Scientist: Which surface of the target, a bacterial DUF721 domain-containing protein, does this nanobody cover?

Colleague: A mostly helical face, with exposed hydrophobic side chains between acidic ones, plus adjoining loops and strands. The structures are models, and every effect on binding is a computed judgment of the interface, with nothing measured.

Scientist: The target sequence is: MPRSPDRFRPIGEILPRVLGPRGLLPQLALVQLQQEWPQLVGPDIAAVARPRRLQQGTLIVGVVSPTWMTELSFAKRTWLERLRARYPTADLREIVFVLGLGLAER

The starting nanobody, numbered sequentially along its chain, is: QVQLQESGGGLVQPGGSLRLSCIASGRTSSLSFVGWFRQVPGKERTFVSGIDLSDGSTYYVNSVKGRFTISRDRAKNTVYLQMNSLKPEDTAVYYCAAAQSRSLKFYWGQGTQVTVSS

Modelled complex:
Amino acid sequence: MPRSPDRFRPIGEILPRVLGPRGLLPQLALVQLQQEWPQLVGPDIAAVARPRRLQQGTLIVGVVSPTWMTELSFAKRTWLERLRARYPTADLREIVFVLGLGLAER
Amino acid sequence: QVQLQESGGGLVQPGGSLRLSCIASGRTSSLSFVGWFRQVPGKERTFVSGIDLSDGSTYYVNSVKGRFTISRDRAKNTVYLQMNSLKPEDTAVYYCAAAQSRSLKFYWGQGTQVTVSS
Repeated sequence: MPRSPDRFRPIGEILPRVLGPRGLLPQLALVQLQQEWPQLVGPDIAAVARPRRLQQGTLIVGVVSPTWMTELSFAKRTWLERLRARYPTADLREIVFVLGLGLAER
Repeated sequence: QVQLQESGGGLVQPGGSLRLSCIASGRTSSLSFVGWFRQVPGKERTFVSGIDLSDGSTYYVNSVKGRFTISRDRAKNTVYLQMNSLKPEDTAVYYCAAAQSRSLKFYWGQGTQVTVSS
């Protein structure tokens, strides 16, 4: 009888892959980080810069203008140190700024 | 130190227009960016429009493009937000904010209420 590839996977194998550092845990940490962002950086900075994605240890932060990308560059190291300590499951290694708070930047 | 004073808010009907003004005083020569932000009770302050003071480039959130225009008058140290075709969704307290080059300090005005209601 042919069986599907996913028929019987051990829960232990599934849970570490789903919840491990490269799976769901970083994305859960991202959601928590996004919710806490104004408290972490202050409401002023949150109005001009917001975290959008987390990809393999890189936090992508959208910024409203090139002026703010420049002004915030100097804060990256301090933010990264603070964020790594607060969200260890996010496995943060760097912060990258992109223009626009979301897909509707135009 | 920089002080910002907004004015021009008020009550208008849908489709109406308002012009907000933000007058800057104090140590304004190092300002690099001025923006308009808005806040609805119970929600975060959100970006509306901004102007880069070095080259005059302007930026808008998509929901206001084509309806709002940011501009400046250098002689008066004033930034304007012309708001046309106002919608009830534009109802908020509008804040002017300015930043100095190479500083994370924001200077904020006190806010001016804009209410769009029939």

How do they meet?

Colleague: The binder's CDR3 lies across target Asp44, Trp68 and Glu71. Phe33 in CDR1 also rests on Trp68, while CDR2 meets the target from Ser65 to Thr67. In the framework, Phe37 covers target Ala47 and Val48, Phe47 covers Val64, Glu44 forms a salt bridge with Arg50, and Trp108 hydrogen-bonds to Asp44.

Scientist: Take that as the parent. What happens with glutamine in place of binder Ser32, glycine in place of Ser101, serine in place of Leu104 and tryptophan in place of Phe106?

Colleague: That variant is predicted to destabilize the complex severely, and it has no reliable pose. In the parent, both serines only graze the target, but Leu104 lies against target Glu71 and Leu72, and Phe106 against Asp44, Ile45, Val48 and Trp68. Shrinking one hydrophobic side chain while enlarging another may spoil the fit, though no single mutation can be blamed.

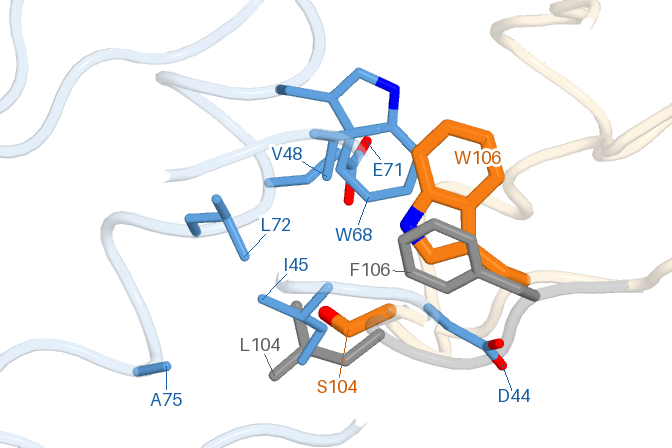
Tryptophan in place of Phe106 and serine in place of Leu104, overlaid on the parent's pose near target Asp44, Trp68 and Glu71, with old side chains gray, new ones orange and target residues blue. Each close-up shows one of several predicted models, with close polar atoms joined by dashes; the text counts only contacts that most of the models share.

Scientist: What about leucine in place of Phe106 alone?

Colleague: It is predicted to improve binding greatly, and this variant becomes the parent. Leucine gives up the ring's contacts with target Ile45 and Val48, stays against Asp44 and Trp68, and adds a backbone hydrogen bond to Asp44. Binder Trp108 shifts its packing from Asp44 to Ala47. A smaller hydrophobic side chain may let the backbone settle closer.

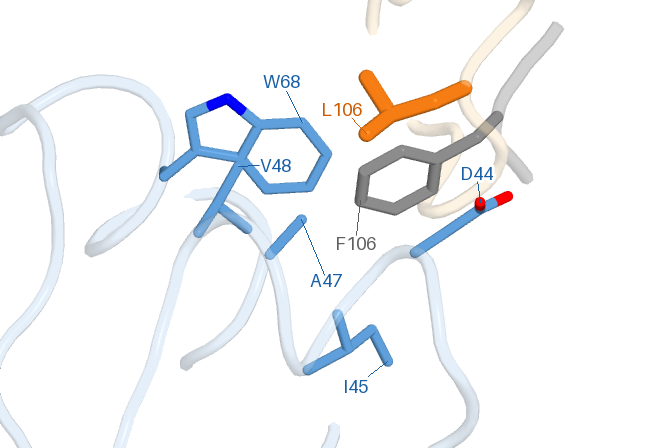
Leucine in place of Phe106, with target Asp44, Val48 and Trp68.

Scientist: And valine in place of both Ala99 and Arg102, tryptophan in place of Leu104 and asparagine in place of Leu106?

Colleague: Together they are predicted to be highly deleterious, leaving the binder's placement uncertain. In the parent, Ala99, Leu104 and Leu106 all touch target Trp68, and Arg102 makes a backbone hydrogen bond to Glu71. Crowding around Trp68 or a polar group at 106 could each be responsible.

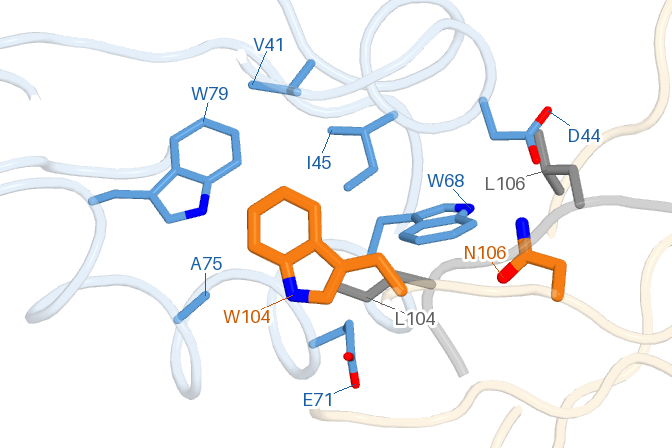
Tryptophan in place of Leu104 and asparagine in place of Leu106, near target Asp44, Ile45, Trp68 and Glu71.

Scientist: In CDR2, how does arginine in place of Tyr59 fare?

Colleague: It is predicted to impair binding sharply. The tyrosine rests on target Ser65, Pro66 and Leu99, whereas arginine only brushes Val64 and Leu99. Binder Asp52 gains a hydrogen bond to the Thr67 backbone, but that apparently cannot make up for losing a flat ring on a largely nonpolar patch.

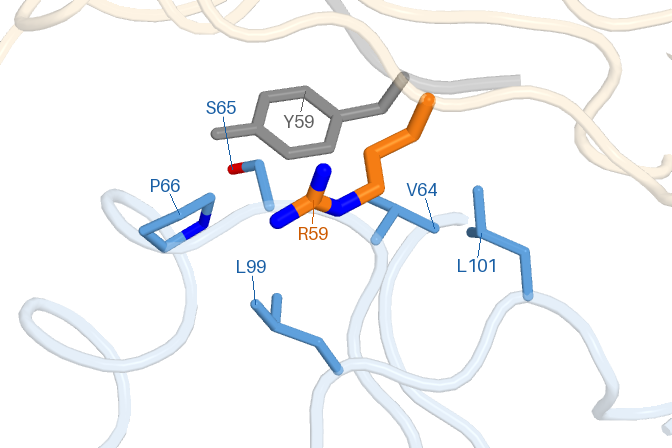
Arginine in place of Tyr59, with target Val64, Ser65, Pro66 and Leu99.

Scientist: What does proline in place of Ser101 do?

Colleague: The mutation is predicted to be neutral, so the parent stays. Either residue only skims target Glu71. Binder Arg38 and Ser63 pick up polar contacts with target Glu105, and Arg102 meets Phe74, without a net benefit. This part of CDR3 seems to tolerate a rigid residue.

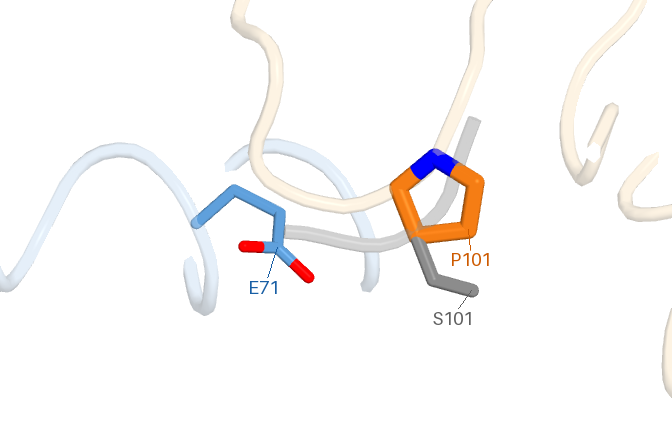
Proline in place of Ser101, beside target Glu71.

Scientist: And next door, aspartate in place of Arg102?

Colleague: That is predicted to destabilize the complex strongly, with no dependable pose. Arg102 bonds to target Glu71 through its backbone, which aspartate could do in principle. The likelier problem is a negative charge replacing a positive one beside that glutamate.

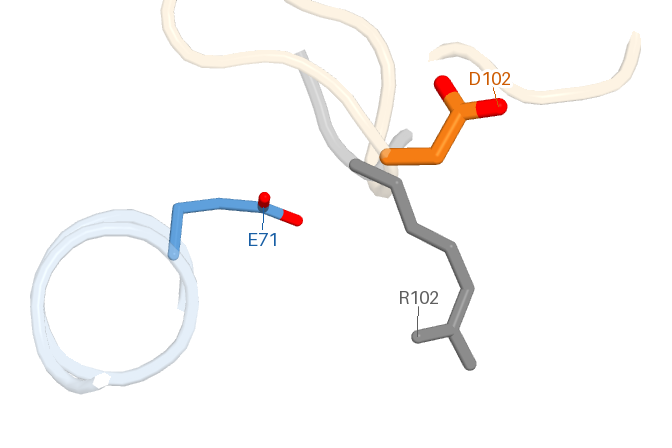
Aspartate in place of Arg102, beside target Glu71.

Scientist: Suppose we have asparagine in place of Ser32, serine in place of Ala99, glutamate in place of Ser103 and arginine in place of Lys105.

Colleague: This variant is predicted to improve binding and becomes the parent. Ser32 hardly reached target Thr67, but the longer asparagine lies against it and hydrogen-bonds to Glu71. Ser99 keeps the contact with Trp68, while Glu103 and Arg105 remain peripheral. Elsewhere, binder Ser101 gains a hydrogen bond to Glu71 and Arg102 settles on Phe74, as Leu104 withdraws from Ile45 and Trp68. Asn32 is a plausible contributor, but the credit belongs to the set.

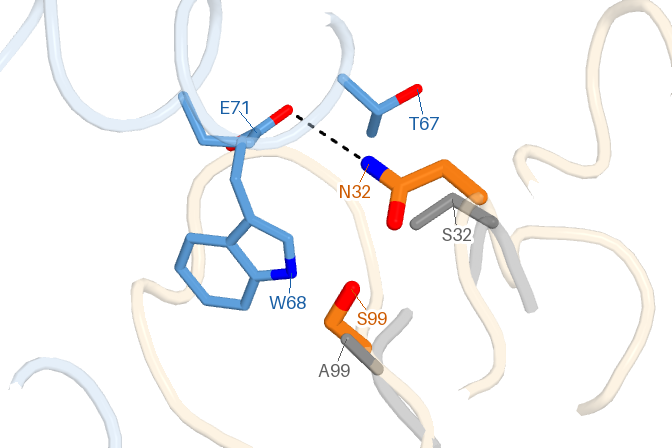
Asparagine in place of Ser32 and serine in place of Ala99, with target Thr67, Trp68 and Glu71.

Scientist: What about glycine in place of Leu106?

Colleague: A large loss: it is predicted to impair binding, and no convincing pose emerges. Glycine removes the side chain that sits against target Asp44 and Trp68. It also loosens the backbone that hydrogen-bonds to Asp44, so smaller is probably helpful only up to a point.

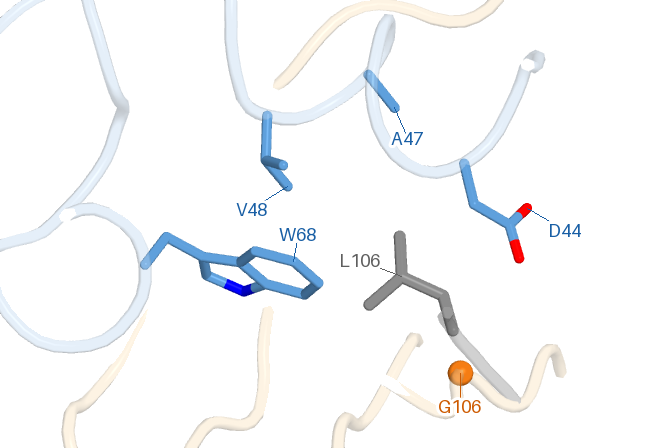
Glycine in place of Leu106, overlaid on the parent's pose near target Asp44, Val48 and Trp68.

Scientist: And arginine in place of Leu106?

Colleague: It too is predicted to be strongly deleterious, again without a trustworthy pose. Target Asp44 might look like a salt-bridge partner, but leucine also lies against Trp68, near Ala47 and Val48. That setting probably suits a compact hydrophobic group better than a long, charged one.

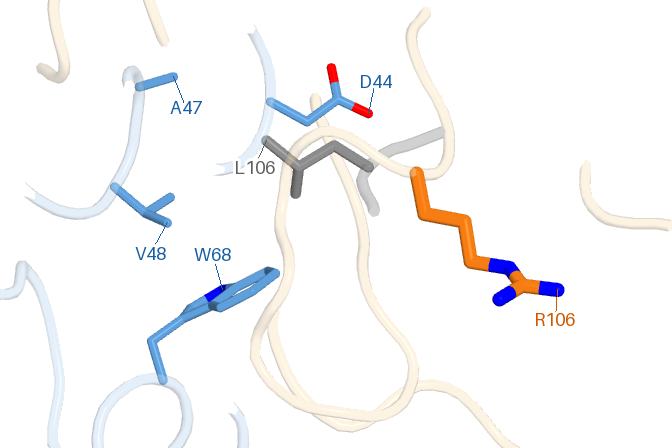
Arginine in place of Leu106, overlaid on the parent's pose near target Asp44, Ala47, Val48 and Trp68.

Scientist: How does alanine in place of Leu104 compare?

Colleague: Alanine is predicted to impair binding, though less drastically. Leucine presses against target Glu71, while alanine makes only glancing contact with Ile45, Trp68 and Glu71. Binder Ser101 also loses its hydrogen bond to Glu71. Leucine's bulk may help seat the loop against the helix.

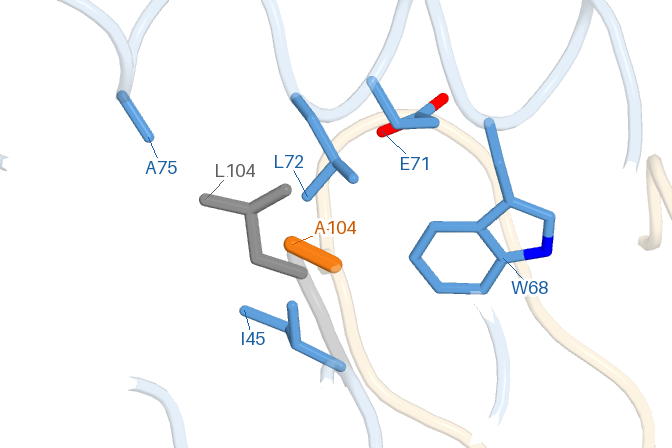
Alanine in place of Leu104, with target Ile45, Trp68, Glu71 and Leu72.

Scientist: Consider serine in place of Asn32, asparagine in place of Asp52, alanine in place of Ser99 and phenylalanine in place of Ser101.

Colleague: The combination is predicted to destabilize the complex badly, and the pose is unresolved. In the parent, Asn32 and Ser101 hydrogen-bond to target Glu71, Asp52 does so to Ser65 and Thr67, and Ser99 touches Trp68. Positions 32 and 99 simply revert to residues tolerated earlier, so suspicion leans toward the lost charge at 52 or the bulk at 101, without settling on either.

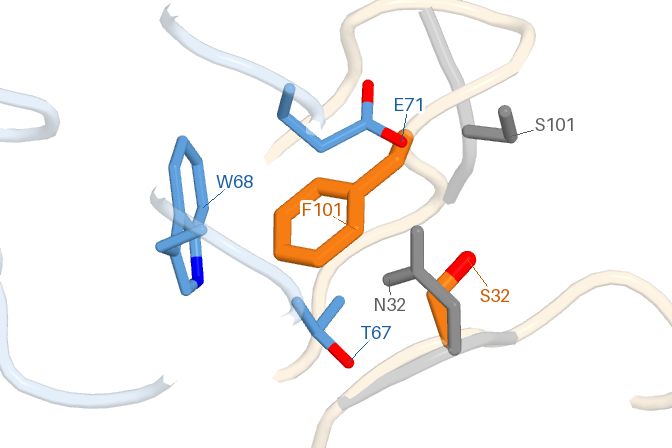
Phenylalanine in place of Ser101 and serine in place of Asn32, overlaid on the parent's pose near target Thr67, Trp68 and Glu71.

Scientist: What happens with phenylalanine in place of Tyr59?

Colleague: It is predicted to leave binding about unchanged, and the parent keeps tyrosine. Both rings cover target Ser65, Pro66 and Leu99. Taken with the arginine variant, this suggests that the ring matters and the hydroxyl adds little.

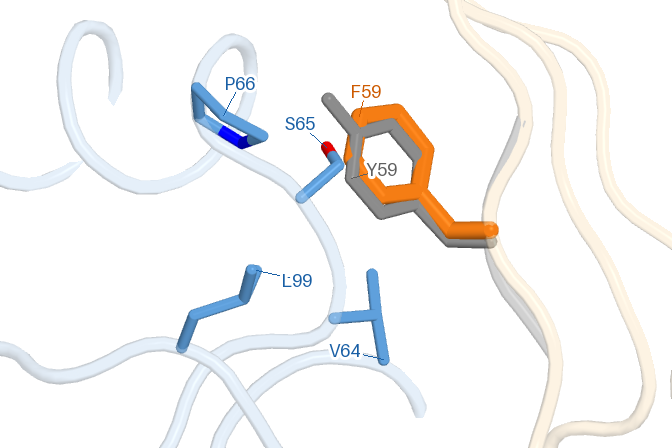
Phenylalanine in place of Tyr59, with target Ser65, Pro66 and Leu99.

Scientist: In CDR1, what about methionine in place of Phe33?

Colleague: Methionine is predicted to be very deleterious, and the model cannot place the binder with confidence. The parent's Phe33 fits against target Val64, Ser65 and Trp68. Since methionine is hydrophobic too, the site probably needs the ring's shape and rigidity.

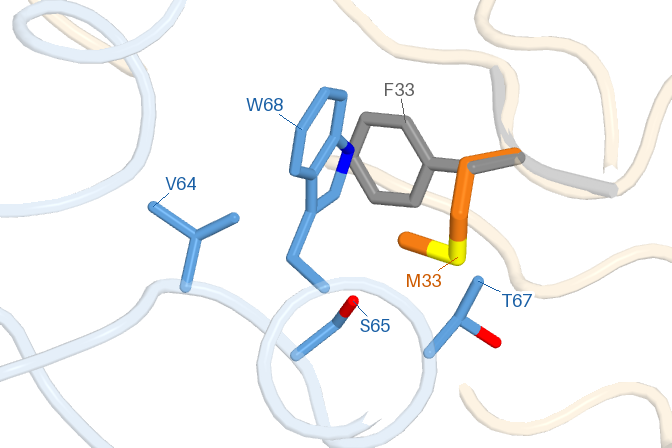
Methionine in place of Phe33, overlaid on the parent's pose near target Val64, Ser65 and Trp68.

Scientist: And glutamine in place of Phe33?

Colleague: This variant is predicted to impair binding heavily. Glutamine hydrogen-bonds to target Ser65 and touches Thr67, but abandons Val64 and Trp68, and binder Val61 loses contact with target Glu105. A new hydrogen bond seems a poor exchange for the aromatic packing.

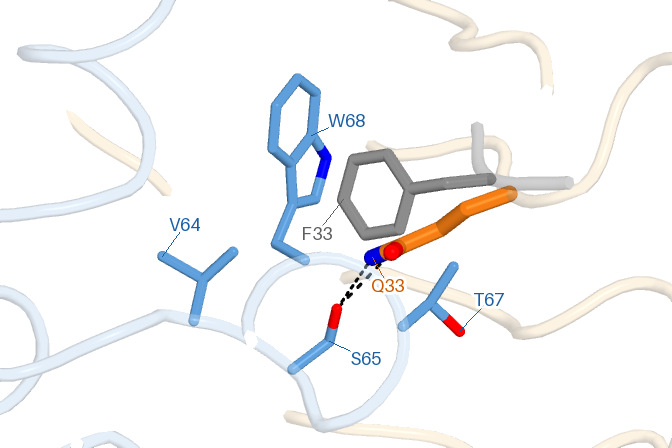
Glutamine in place of Phe33, with target Val64, Ser65, Thr67 and Trp68.

Scientist: What of valine in place of Phe33, threonine in place of Ser101, proline in place of Arg102 and lysine in place of Arg105?

Colleague: They are predicted to destabilize the complex greatly, with no credible pose. Valine removes the ring from target Trp68, and proline lacks both a backbone amide hydrogen to offer Glu71 and the reach of Arg102 toward Phe74. Ser101 also bonded to Glu71, whereas Arg105 only skirted Asp44 and Trp68. The mutations at 33 and 102 are the likeliest causes, but neither is isolated.

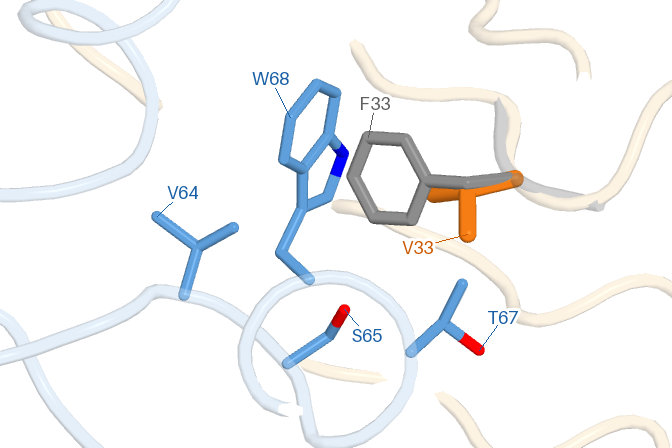
Valine in place of Phe33, overlaid on the parent's pose near target Val64, Ser65 and Trp68.

Scientist: And valine in place of Phe33 with asparagine in place of Asp52, phenylalanine in place of Leu104 and methionine in place of Leu106?

Colleague: That set is predicted to be markedly deleterious. Phe104 reaches beyond target Glu71 to Ile45, Trp68 and Leu72, and Met106 adds Val48 but loses the backbone bond to Asp44. Val33 touches Thr67 and Trp68 while leaving Val64 and Ser65. Asn52 loses the hydrogen bonds to Ser65 and Thr67, and binder Ser101 its bond to Glu71. The added hydrophobic contact apparently fails to offset these losses.

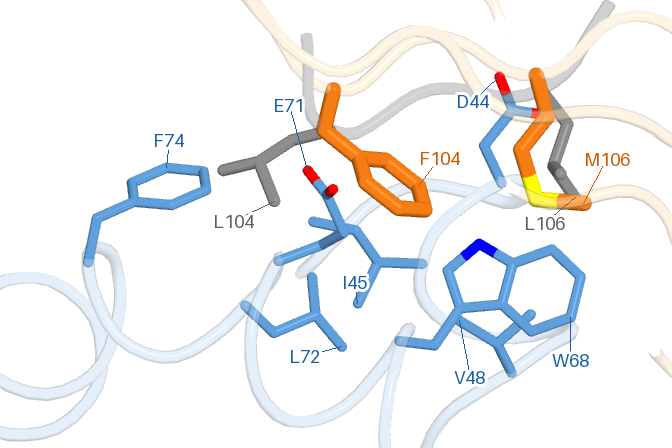
Phenylalanine in place of Leu104 and methionine in place of Leu106, near target Asp44, Val48, Trp68 and Glu71.

Scientist: What does arginine in place of Gln100 do?

Colleague: It is predicted to stabilize the complex, and it is carried forward. The contacts don't explain why: neither CDR3 residue touches the target consistently, and binder Ser101 even loses its hydrogen bond to Glu71.

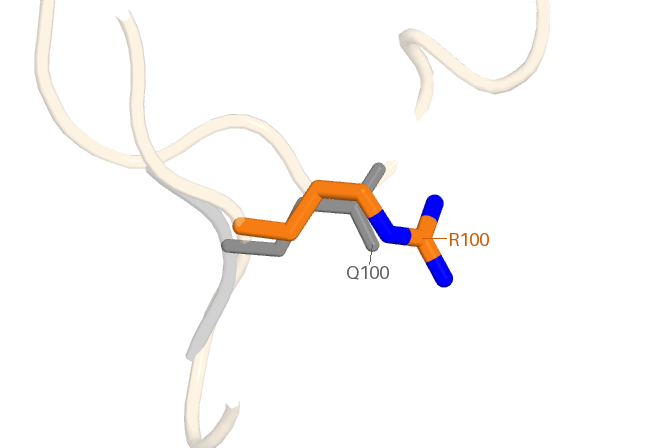
Arginine in place of Gln100, with no target residue close enough to be drawn.

Scientist: Which design comes out best overall?

Colleague: That one, carrying Asn32, Ser99, Arg100, Glu103, Arg105 and Leu106. It is predicted to bind far better than the starting nanobody, with a confidently modelled interface.

Its sequence is: QVQLQESGGGLVQPGGSLRLSCIASGRTSSLNFVGWFRQVPGKERTFVSGIDLSDGSTYYVNSVKGRFTISRDRAKNTVYLQMNSLKPEDTAVYYCAASRSRELRLYWGQGTQVTVSS

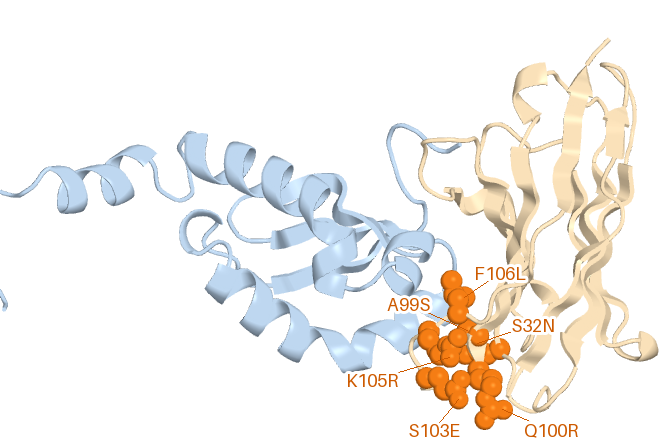
The whole final complex, with the target pale blue, the binder pale orange and side chains that differ from the start as orange spheres.

Scientist: So what does this target want from a binder?

Colleague: The predictions favor close packing around target Trp68, bordered by hydrogen bonds. On the binder, that means phenylalanine at 33, leucine at 106 with its backbone bonded to Asp44, more bulk than alanine at 104, and an aromatic ring at 59 over Pro66 and Leu99. Asp52 bonding to Ser65 and Thr67, and Asn32 bonding to Glu71, also belong to the favored design, though neither is varied alone. Arginine is preferred over glutamine at 100 and over aspartate at 102. The framework contacts of Phe37, Glu44, Phe47 and Trp108 persist, but their importance is untested.

The predictions argue against giving up the ring at 33 or 59, putting glycine or arginine at 106, and placing an acid at 102 beside target Glu71.